Student: The target is a DUF7673 domain-containing protein from Betaproteobacteria.

Target sequence: MTENPNAGAAALPPAMQAPMVSSHPDPEVRAAFNRMYEERARREAERPKVDAEGREALGRLFKVAQSDTGQARRVAAFLLGCYNGERFPFDLTDFRGLDYGLFDDCLLVLRMDYQPRQEVHRYFDQGGLRFEQLAKDHGLTDVYKLRRELDDLRAGRGPG

Starting nanobody: QVQLQESGGGLVQAGGSLRLSCAASEHSYAISFVGWFRQAPGKEREFVAAIKLSSGSTYYADSVKGRFTISRDNAKRTQYLQMSSLKPEDTAVYYCAASLARYLWYNAEQWDYWGQGTQVTVSS

Here is the predicted structure of the unmutated complex.
């Protein structure tokens, strides 16, 4: 099951864990394990910075998304995609409509959210309510709500 | 605000069965998962079972697989936990829960709404 990316502390499979590295008879296998171990260590050492920069970028993007500037809806759509991409699919080509700094902030959020310590809404007080309100403010399509309304119409129950 | 209400807890003999229910006060399209956690005295709250509302997929802790079944009646906004072959180790306060999160659902800290808990006691 890959729905929990929190194996996400860069865990290696048990067969690839460090205790066997120095004893393997093939030097190319030893070198490969050493490179993997070094990459894991490097990513773990970088994690506080990645999380700090991502958290700050997330805050900046949320503030922009709450504005009524021309890019606010695209930033909101990105944030809602991180929050729940099944309800709020994000069109990747919308990145092309963002200023350089906003795009860079989105990348910082993605780096943090690749191996998340928590969901993006948990970084905000009452974040669930705030993200839901953000979606409403921009009229972002909630696919589940739309599907439910369509099903009701087909059954003759009407919008309700 | 979604409010969750558990029922069905109680005292049961080892080997017995019990069904827990949890009703939500209102529908919310924001809810991605509904599920159950439990907490025994002196232990941390642990995951028991969940169902993803978009797909109906079910997930279970290894300790309860084959014995517990989660189900959902979406029209009634009610989830159920059918517990069978109960053991004294299953004694705990059982909490129903709902989550906005699409991932990290094994982690209790990522669940957004909680019931007040219902005691299940399994005597030997």
């Amino acid at each position: 099951m890959t729905e929990n990316p929190n194996a996400g502390a860069a865990a290696l499979p048990p067969a690839m864990q460090a205790p066997m590295v120095s004893s393997h008879p093939d030097p190319e296998v030893r070198a490969a394990f050493n490179r993997m171990y070094e990459e894991r260590a490097r990513r773990e050492a970088e994690r506080p910075k990645v999380d700090a920069e991502g958290r700050e970028a997330l805050g900046r993007l949320f503030k922009v998304a709450q504005s009524d500037t021309g890019q606010a809806r695209r930033v909101a759509a990105f944030l809602l995609g991180c929050y729940n991409g099944e309800r709020f699919p994000f069109d990747l080509t919308d990145f092309r409509g963002l200023d350089y700094g906003l795009f860079d902030d989105c990348l910082l959020v993605l780096r943090m959210d690749y191996q998340p310590r928590q969901e993006v809404h948990r970084y905000f007080d009452q974040g669930g309510l705030r993200f839901e309100q953000l979606a409403k403010d921009h009229g972002l399509t909630d696919v589940y709500k739309l599907r439910r309304e369509l099903d009701d119409l087909r059954a003759g129950r009407g919008p309700g | 605000q979604v409010q969750l209400q558990e029922s069905g807890g109680g005292l049961v003999q080892a080997g017995g069965s019990l069904r827990l229910s949890c009703a939500a006060s209102e529908h919310s399209y924001a809810i991605s998962f509904v599920g159950w956690f439990r907490q025994a005295p002196g232990k941390e709250r642990e995951f028991v079972a969940a169902i993803k509302l978009s797909s109906g997929s079910t997930y279970y802790a290894d300790s309860v697989k084959g014995r517990f079944t989660i189900s959902r009646d979406n029209a009634k906004r009610t989830q159920y936990l059918q517990m069978s072959s109960l053991k004294p180790e299953d004694t705990a306060v059982y909490y129903c829960a709902a989550s906005l999160a699409r991932y990290l659902w094994y982690n209790a800290e990522q669940w957004d709404y909680w019931g007040q808990g219902t005691q299940v006691t399994v005597s030997s």

All structures here are modeled, and every effect on binding is predicted from them, not measured.

What happens with L104->Q and Y106->N in the binder's CDR3 loop?

Tutor: The pair is predicted to weaken binding greatly. L104 originally lies against the target's N6 and Q118, and Y106 against its N4. The variant has no reliable bound structure. Polar amides may replace those hydrophobic surfaces poorly, but neither swap can be blamed alone.

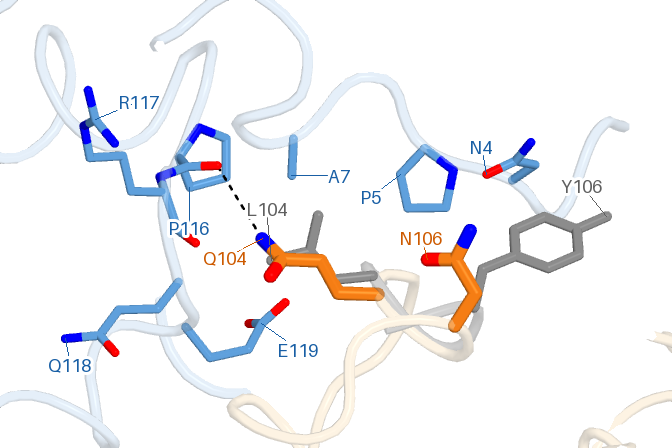
L104->Q and Y106->N near target N4 and Q118, with old side chains gray, new ones orange and target residues blue. Dashes in these pictures mark polar contacts in a single prediction; some don't hold up in repeat predictions, and the text doesn't count them.

Student: And Y29->W, in CDR1?

Tutor: This variant is predicted to bind far better and becomes the current lead. Tyrosine rests against target Y144, K145 and R148 and makes a backbone hydrogen bond to R87. Tryptophan keeps only K145 and R148, and its broader ring may cover their long carbon stems better.

The binder also shifts: its W105 gains a hydrogen bond to target E119, Y103 and Q110 lose theirs, and L104 leaves target Q118. These mixed changes don't fully explain so large a gain.

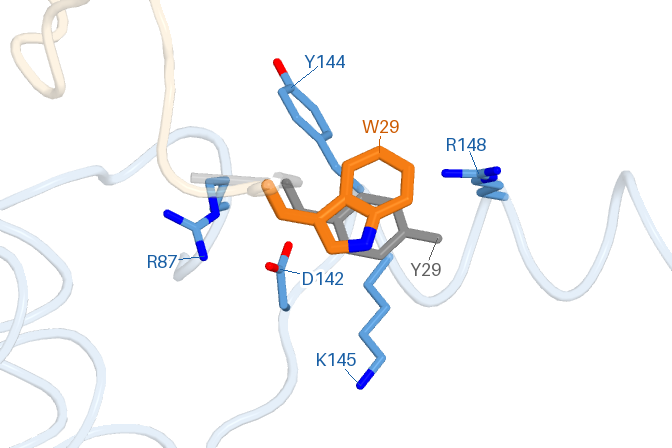
Y29->W beside target Y144, K145 and R148.

Student: With W29 carried forward, what does Q110->R do in CDR3?

Tutor: It is predicted to weaken binding sharply. Glutamine sits against target Q118, while the arginine variant cannot be placed with confidence. The target's nearby R117 and R122 may repel another positive charge.

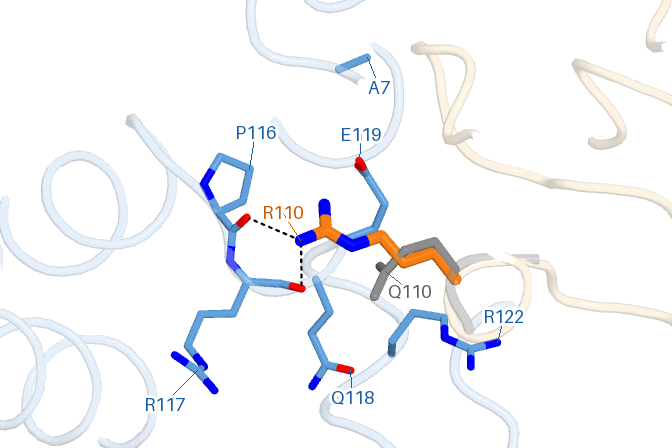
Q110->R near target R117, Q118 and R122.

Student: How about Q110->K?

Tutor: Lysine is also predicted to bind much worse. It keeps the contact with target Q118, touches R117 and hydrogen-bonds to that residue's backbone. Elsewhere, the binder's K52, Y59 and Y103 reach target T2, and L100 loses target Y83. The added contacts don't account for the decline, but unfavorable positive charge would fit both swaps at 110.

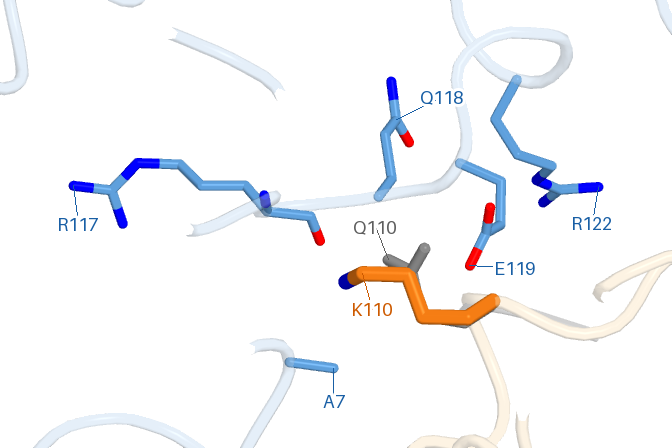
Q110->K with target R117, Q118 and E119.

Student: What about S32->G in CDR1 with L100->F in CDR3?

Tutor: Together they are predicted to weaken binding severely. S32 only grazes target N84, whereas L100 nestles against target Y83, H121 and G128. No dependable complex emerges. A rigid ring may fit that spot badly, or glycine may loosen CDR1.

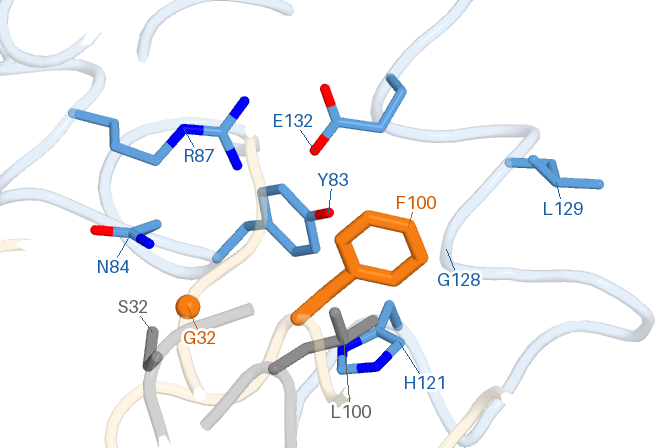
S32->G and L100->F among target Y83, N84, H121 and G128.

Student: And D112->I, in CDR3?

Tutor: That variant is predicted to bind far worse. Aspartate touches and hydrogen-bonds to target H121 and forms a salt bridge with target R122. The new binding position is uncertain, but isoleucine can make neither polar interaction, which probably explains the loss.

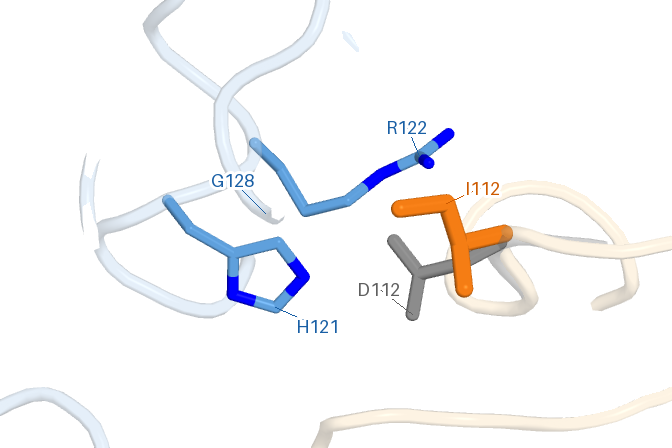
D112->I overlaid on the current lead's pose, near target H121 and R122.

Student: What does Y103->M do in the same loop?

Tutor: It is predicted to leave binding about the same, so the current lead keeps tyrosine. Y103 only brushes target E119, and methionine meets target T2 instead. The binder's W105 picks up target N4, while L100 loses target Y83. The tyrosine ring seems to contribute little here.

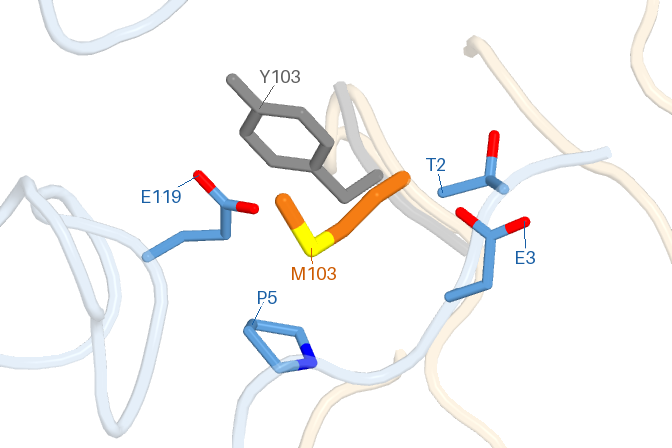
Y103->M near target T2 and E119.

Student: How does L100->R fare?

Tutor: It is predicted to weaken binding greatly. Arginine retains leucine's contacts with target Y83, H121 and G128 and even adds a salt bridge to E132, so contacts alone don't explain this. Partly burying a long, charged side chain may cost more than the bridge returns.

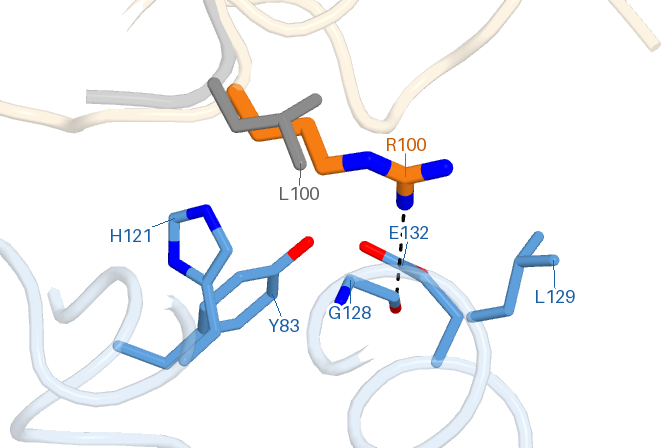
L100->R among target Y83, H121, G128 and E132.

Student: What about A30->V in CDR1 with D112->G?

Tutor: The variant is predicted to bind much worse, with no trustworthy arrangement on the target. A30 normally touches target E132, where branched valine may crowd. Glycine removes the carboxylate that engages target H121 and R122. Either could contribute.

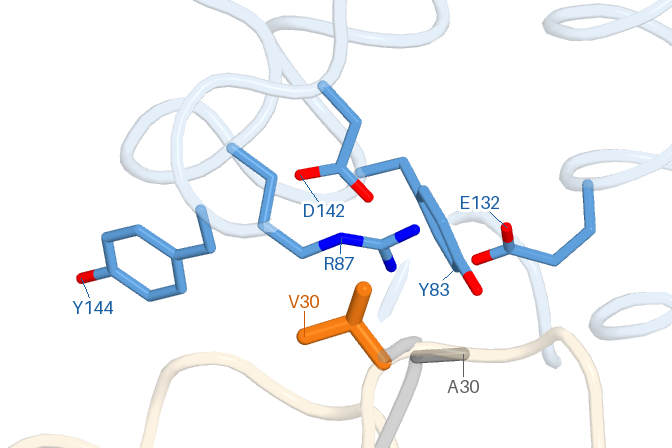
A30->V overlaid on the current lead's pose, near target Y83 and E132.

Student: And A101->R with Y103->L, both in CDR3?

Tutor: These swaps are predicted to weaken binding substantially. A101 lies against target E119, which Y103 barely reaches. Arginine could in principle pair with that glutamate, but no convincing complex appears. Since methionine is tolerated at 103, crowding at 101 is plausible, though neither swap is seen alone.

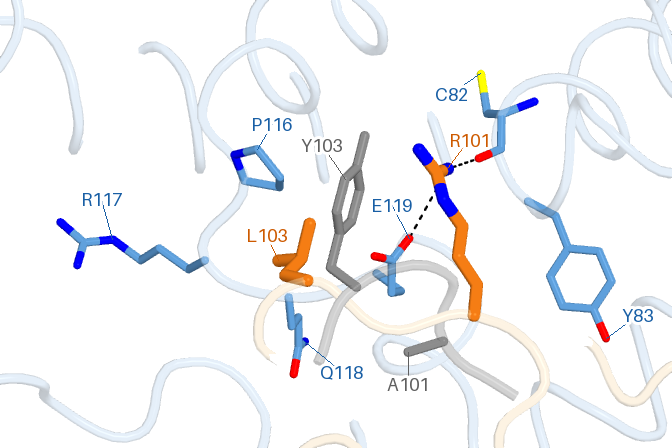
A101->R and Y103->L near target Y83, Q118 and E119.

Student: What happens with S32->E and D112->E?

Tutor: Binding is predicted to be far weaker, and the bound geometry is unresolved. Glutamate preserves the charge at 112, but its extra length may misalign it with target H121 and R122. At 32, it puts bulk and charge where serine skims target N84, so this pair can't show whether E112 alone is tolerated.

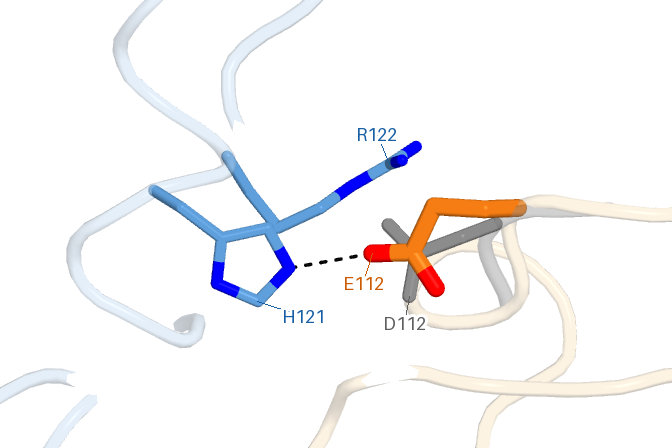
D112->E beside target H121 and R122.

Student: How about A30->P with Y103->Q?

Tutor: This pair is predicted to bind much worse. Without a reliable placement, the fate of A30's contact with target E132 and Y103's light touch on target E119 is unknown. Proline restricts the backbone and removes its amide hydrogen, which might distort CDR1 right beside W29.

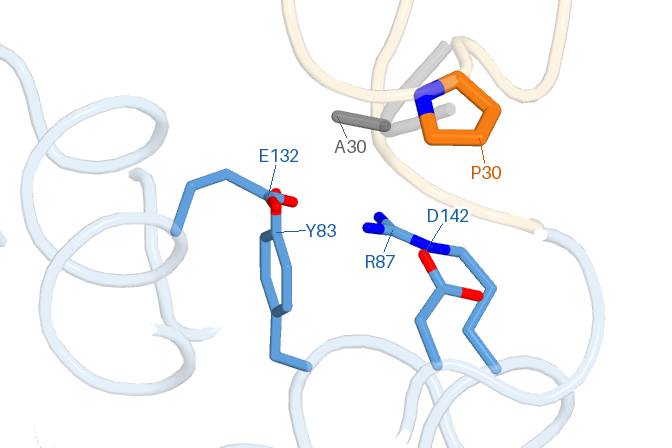
A30->P overlaid on the current lead's pose, near target R87 and E132.

Student: And S54->G in CDR2 with D112->K?

Tutor: They are predicted to weaken binding sharply, and no clear pose results. Glycine removes the side chain resting on target Y144. Lysine reverses the charge facing target R122, probably turning attraction into repulsion.

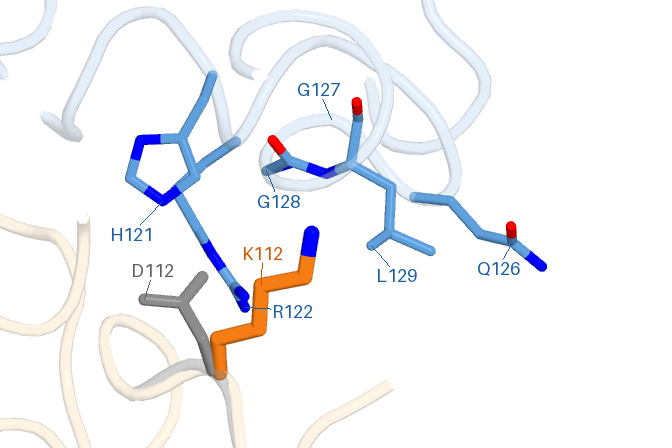
D112->K overlaid on the current lead's pose, near target H121 and R122.

Student: What do E109->L and D112->N do in CDR3?

Tutor: The variant is predicted to bind far worse, and its contacts can't be read reliably. Both original residues engage target R122, E109 through a backbone hydrogen bond and D112 through its salt bridge. Asparagine keeps roughly aspartate's shape without its charge. Removing both acids may reduce attraction to this basic patch.

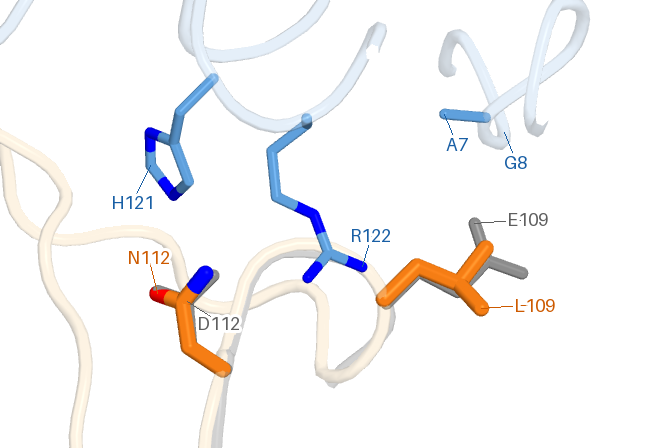
E109->L and D112->N overlaid on the current lead's pose, near target H121 and R122.

Student: What about L100->M with A101->E?

Tutor: That combination is predicted to weaken binding greatly, leaving no credible pose. Methionine stays hydrophobic but lacks leucine's branched shape against target Y83, H121 and G128. Glutamate brings a like charge toward target E119. Variants with either charge at 101 fare badly, so size may matter, although both carry a second swap.

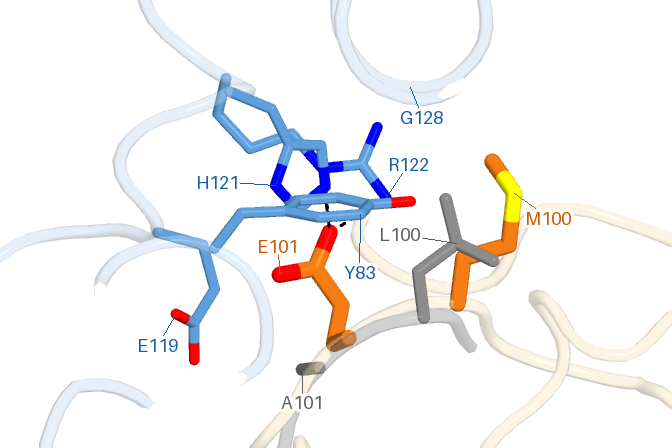
L100->M and A101->E near target Y83, E119 and H121.

Student: And W105->H with Y113->V, in CDR3?

Tutor: These are predicted to strengthen binding, and the variant becomes the current lead. W105 spreads across target P116, R117, Q118 and E119. The smaller histidine touches only E119, preserving the hydrogen bond. Neither residue at 113 makes steady contact with the target.

The pose shifts, and the binder gains hydrogen bonds from S32 to target N84 and from S54 to target E86. Its Y103 meets target E3, while L100 leaves target Y83. Smaller side chains may let the loops settle better, but the credit belongs to the pair.

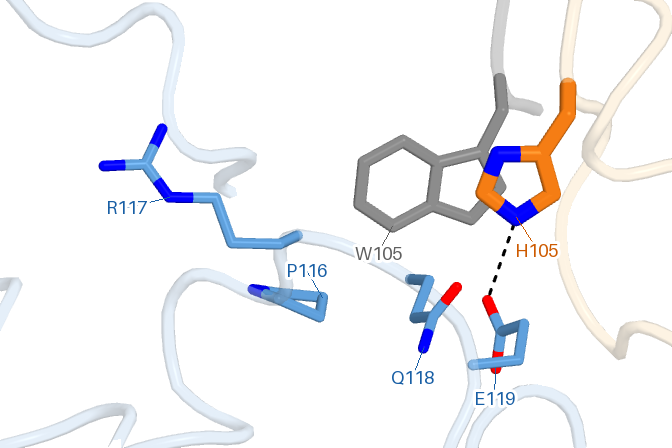
W105->H beside target P116, R117, Q118 and E119.

Student: Which design is best overall?

Tutor: The one carrying Y29->W, W105->H and Y113->V. It is predicted to bind far better than the start, with a confidently modeled interface.

Its sequence: QVQLQESGGGLVQAGGSLRLSCAASEHSWAISFVGWFRQAPGKEREFVAAIKLSSGSTYYADSVKGRFTISRDNAKRTQYLQMSSLKPEDTAVYYCAASLARYLHYNAEQWDVWGQGTQVTVSS

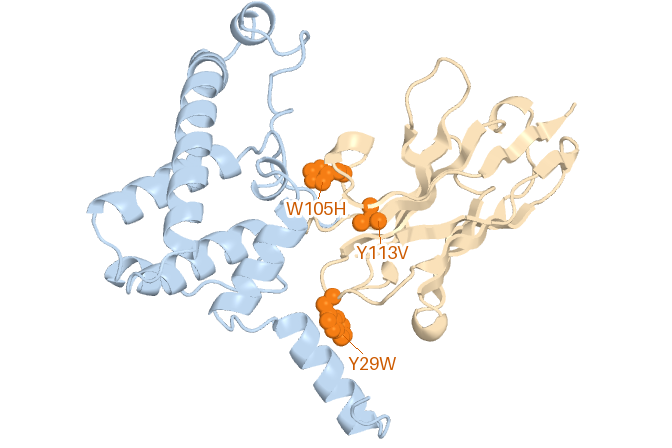
The whole final complex, with the target pale blue, the binder pale orange and the side chains from Y29->W, W105->H and Y113->V as orange spheres.

Student: What does this target want from a binder?

Tutor: The predictions favor a broad aromatic at binder position 29. In the final model, tryptophan lies against target Y144, K145 and R148, with a backbone hydrogen bond to R87. Single swaps also support leucine at 100 against target H121 and G128, neutral glutamine at 110 against Q118, and aspartate at 112 for H121 and R122.

Paired swaps give less certain support for small residues at 30, 32 and 101, and for histidine at 105, bonded to target E119, together with valine at 113. The binder's K52, S54 and R102 all engage target E86, though their separate contributions are unknown. Position 103 tolerates methionine.

The predictions argue against positive charge at 100 or 110, even when it adds contacts, against replacing D112, and against trading L104 and Y106 together for polar amides.